Student: What surface does the binder cover on this DUF642 domain-containing protein from flowering plants?

Target: MLPNGDFELGPKPSDMKGTEVLNKMAIPNWELTGFVEYISSGHTQGDMLLVVPAGKFAVRLGNEASIKQRIKVVKGMYYSLTFSAARTCAQDERLNISVAPDSGVIPVQTVYSSSGWDLYSWAFQAESEIAEIVIHNPGEEEDPACGPLIDGIAMKALYPPRPTNSKYKYILCFVRFLNIICMT

Starting nanobody: QVQLQESGGGLVQAGGSLRLSCAASGTTFGIDLIGWYRQAPGKEREFVAAILSDGETIYADSVKGRFTISRDNAKNTVYLQMNSLKPEDTAVYYCAVGRRVPGAIYKINYWGQGTQVTVSS

Tutor: A patch of strands and loops. Numbering sequentially along each chain, the binder's CDR3 residues A104, Y106 and I108 form backbone hydrogen bonds with target V51, L49 and D47, respectively. Framework and CDR2 residues cover target S41, G42 and T44. Every structure and outcome here is computed, not measured.

Student: Binder P102 rests on target A90, and I108 on D47. Could P102K/I108K cost the binder some grip?

Tutor: Yes, the predicted grip loosens greatly. No reliable pose emerges, so neither lysine can be singled out.

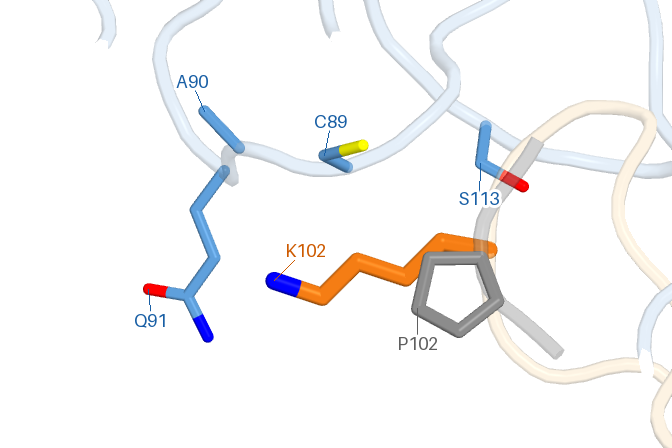
P102K near target C89, A90 and Q91, with the old side chain gray, the new one orange and target residues blue. These views use one predicted model apiece and draw its polar contacts as dashes; the discussion ignores those that don't recur across predictions.

Student: Binder L52, in CDR2, grazes target V51, while Y106 lies against it. Does L52Y/Y106F lose or gain affinity?

Tutor: It loses predicted affinity. The binder's placement is too uncertain for contacts to explain why.

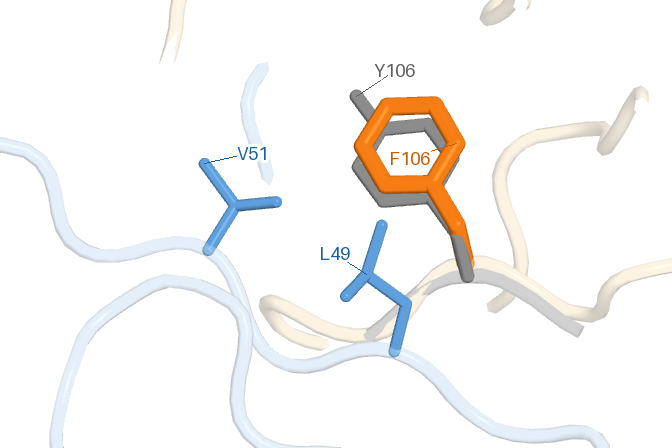
Y106F beside target L49 and V51.

Student: CDR2's I58 touches target S41 and V51. I claim I58L binds better than the current lead. Agree?

Tutor: Disagree; it is predicted to bind worse, with no dependable pose. Leucine branches farther from the backbone than isoleucine, so shape may matter here.

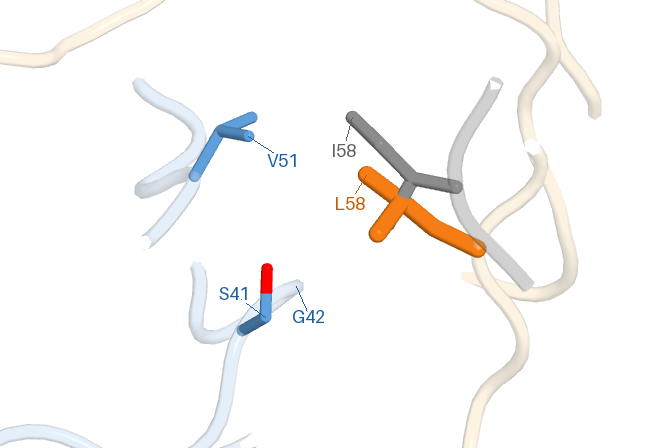
I58L beside target S41, G42 and V51.

Student: In CDR3, R100 brushes target S115, while K107 lies on M48 and forms a salt bridge with D47. Characterise the effect of R100Y/K107N.

Tutor: Strongly unfavourable in the prediction, which settles on no clear arrangement. Removing the charge that pairs with D47 is a plausible cause, though both mutations may contribute.

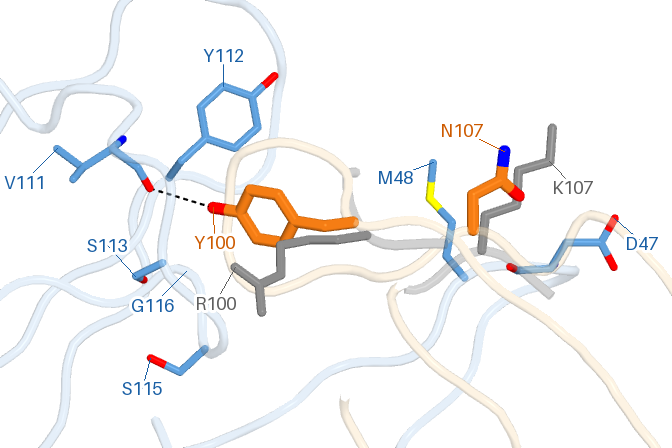
R100Y/K107N near target D47, M48 and S115.

Student: Could I58V, at that contact with target S41 and V51, weaken the hold?

Tutor: No, the modelled hold stays about the same. Valine keeps both contacts, perhaps because it branches like isoleucine. The starting design remains the current lead.

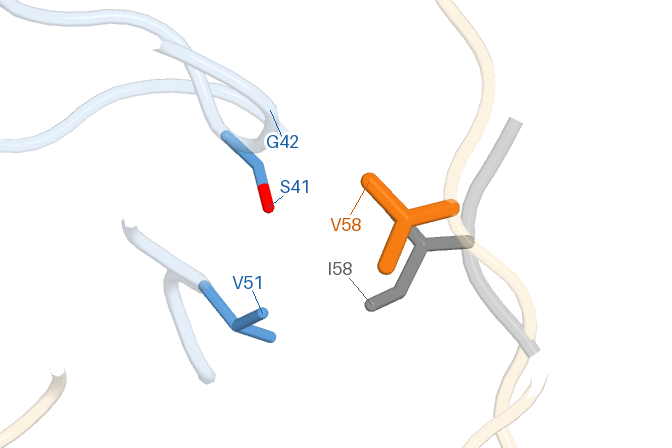
I58V beside target S41, G42 and V51.

Student: L52K/Y106W changes two binder neighbours of target V51. Does affinity rise or fall?

Tutor: Predicted affinity falls, and no trustworthy pose appears. A charge or a larger ring might fit poorly beside valine, but that is conjecture.

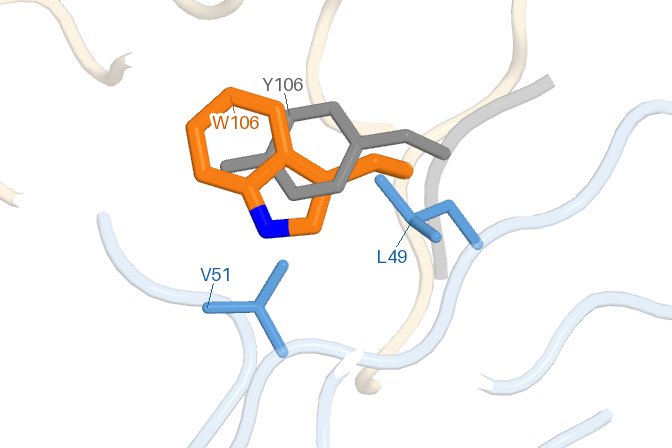
Y106W beside target L49 and V51.

Student: Binder I108 touches target D47 and bonds to its backbone. Suppose I say I108R beats the current lead.

Tutor: I disagree; computed binding is far worse, with the placement unresolved. Both designs with a positive charge here fare badly, suggesting that a nearby aspartate does not guarantee a useful salt bridge.

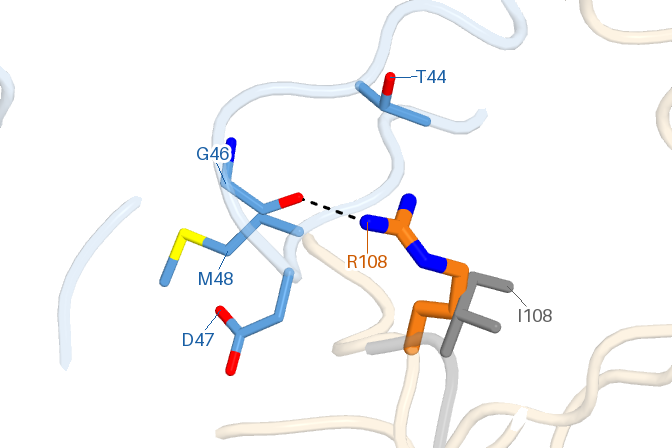
I108R near target T44, D47 and M48.

Student: CDR2's E56 skims target V52, and CDR3's I105 sits against M48 and T88. What is the effect of E56K/I105A?

Tutor: Strongly favourable: predicted binding improves, making this the current lead. Binder K56 hydrogen-bonds to the backbone of target V52, and A105 keeps the M48 contact. Binder K64 is no longer close to the like-charged target K56, while I108 stops packing against D47. The new bond, reduced repulsion or a less crowded loop could each help; neither mutation earns the credit alone.

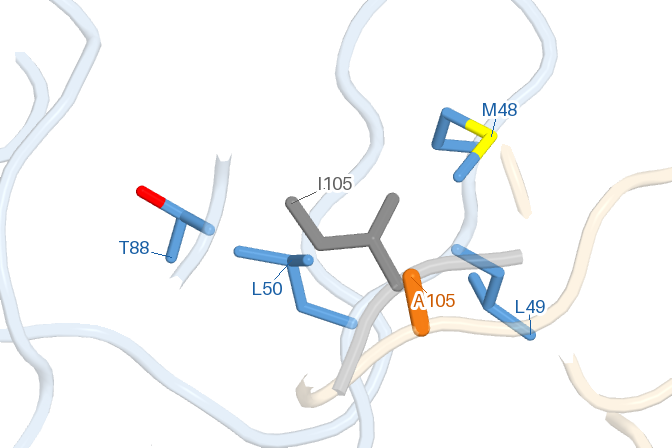
I105A near target M48, L49, L50 and T88.

Student: CDR2's Y59 bonds through its backbone to target K56, and CDR3's G103 lightly touches A86, R87, S113, G116 and W117. Could Y59G/G103Y loosen the grip?

Tutor: No, the predicted grip is essentially unchanged. G59 keeps the backbone bond, and Y103 spreads over target M48 and R87 through A90. Extra contact need not mean extra affinity, or the mutations may offset each other. Neither is kept.

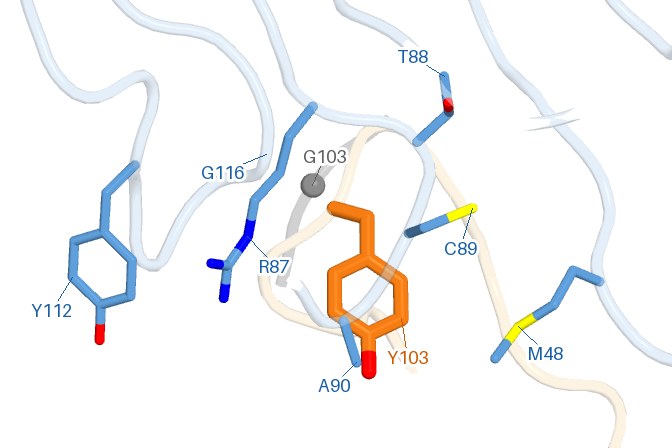
G103Y near target M48, R87, T88, C89 and A90.

Student: Binder K107 still touches target M48 and pairs with D47. Does K107Y gain or lose against the current lead?

Tutor: It loses a great deal of predicted affinity. Tyrosine touches both residues but cannot form the salt bridge, which suggests that lysine's charge matters.

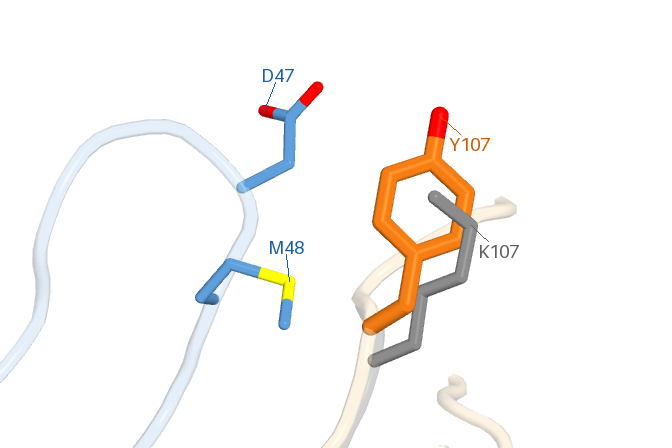
K107Y beside target D47 and M48.

Student: Binder A104 nestles against target W117 and bonds to the backbones of V51 and R87; K107 pairs with D47. My claim is that A104P/K107N binds better. Agree?

Tutor: Disagree; it is expected to bind far worse. Proline adds contacts with target L50 and A86 but loses the R87 bond, probably because it has no backbone NH. Asparagine loses D47. Binder A105 also leaves M48, and K64 again approaches target K56. Either mutation could be responsible.

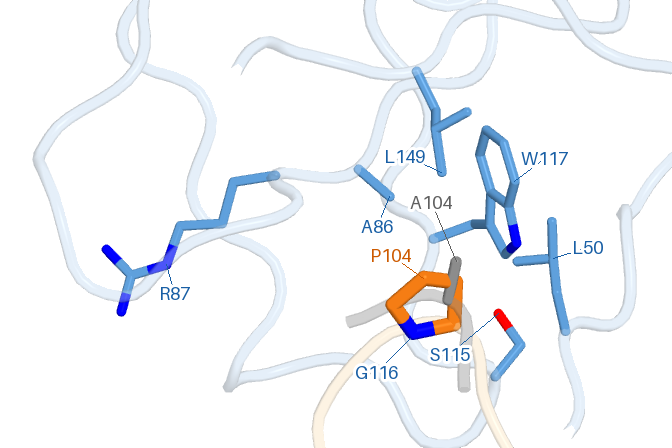
A104P near target L50, A86, R87 and W117.

Student: Binder Y106 bonds to target L49 and leans on V51. How would you characterise Y106F alone?

Tutor: Neutral: modelled binding is about equal. Both contacts survive, so the hydroxyl seems dispensable. The current lead keeps tyrosine.

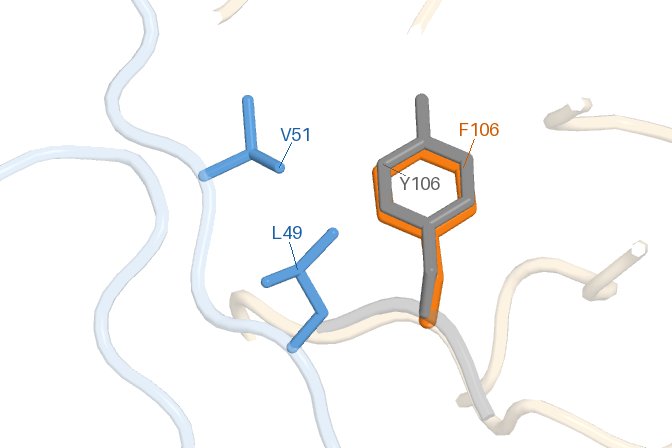
Y106F beside target L49 and V51.

Student: In the current lead, P102 rests on target Y112. Could P102A cost some grip?

Tutor: No, the predicted grip tightens, and P102A is carried forward. Alanine lies against target R87, T88 and C89, binder G103 gains a backbone bond to R87, and A105 reaches T88. Removing proline's rigid ring may let the loop settle there. That apparently outweighs losing binder K56's bond to target V52, binder D61's salt bridge with target K56, and R100's contact with target S115.

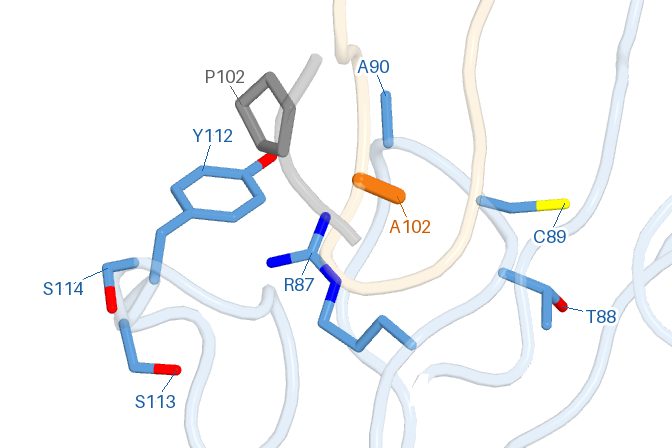
P102A near target R87, T88, C89 and Y112.

Student: With A102 in place, Y106 still meets target L49 and V51. Does Y106F lose or gain affinity here?

Tutor: It gains predicted affinity and becomes the current lead. Its own contacts are unchanged, so they do not explain the gain, though binder R100 returns to target S115. Since this mutation is neutral alongside P102, its effect seems to depend on the surrounding loop.

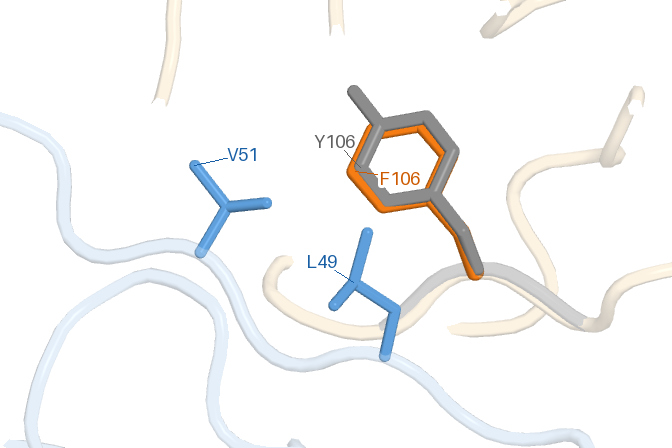
Y106F beside target L49 and V51.

Student: Binder A104 contacts target V51, R87 and W117, and K107 lies against D47 and M48. I propose that A104L/K107Y improves on the current lead. Agree?

Tutor: Disagree; predicted binding is far worse, without a credible pose. Leucine may crowd the site, but K107Y is already damaging alone in an earlier design.

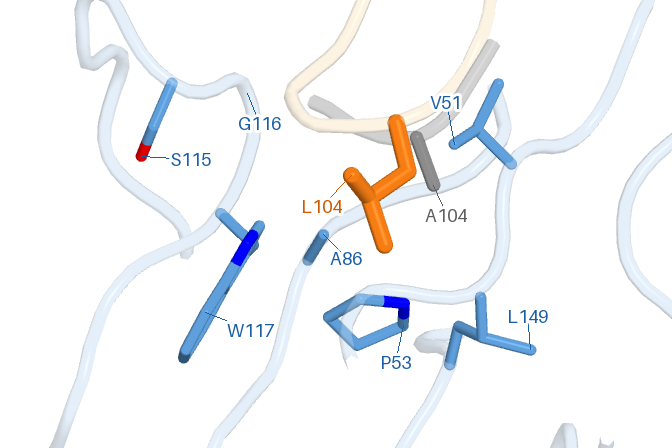
A104L near target V51, A86 and W117.

Student: Which design is best overall?

Tutor: E56K/P102A/I105A/Y106F, predicted to bind far better than the start, with moderate confidence in its interface.

Final nanobody: QVQLQESGGGLVQAGGSLRLSCAASGTTFGIDLIGWYRQAPGKEREFVAAILSDGKTIYADSVKGRFTISRDNAKNTVYLQMNSLKPEDTAVYYCAVGRRVAGAAFKINYWGQGTQVTVSS

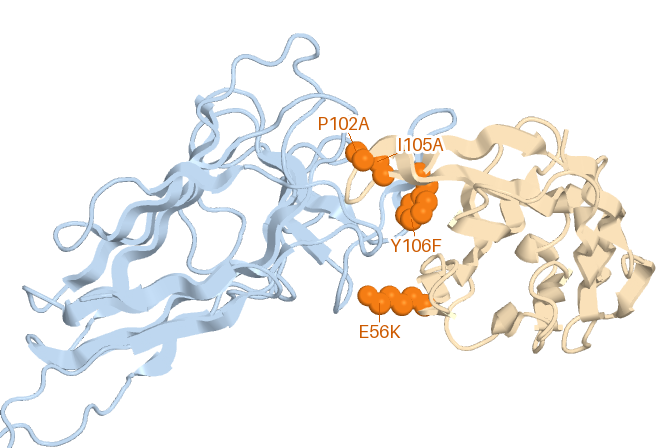
The final complex, with the target pale blue, the binder pale orange and the mutated side chains as orange spheres.

Student: What does this target want from a binder?

Tutor: The predictions favour a CDR3 whose backbone, at 103, 104, 106 and 108, bonds to target R87, V51, L49 and D47. They favour alanine at 102 and 104, phenylalanine at 106 against target V51, and alanine at 105 together with lysine at binder 56. Lysine is preferred at 107 beside target D47, although the final model shows contact there without a salt bridge. Around the loop, binder L33, Y37 and F47 supply hydrophobic contact, R100 bonds to the backbone of target S114 and S115, and 58 suits isoleucine or valine.

They disfavour leucine at 58, positive charge at 108 and replacing K107. Proline or leucine at 104 and tyrosine or lysine at 52 also look risky, though that evidence comes only from paired mutations.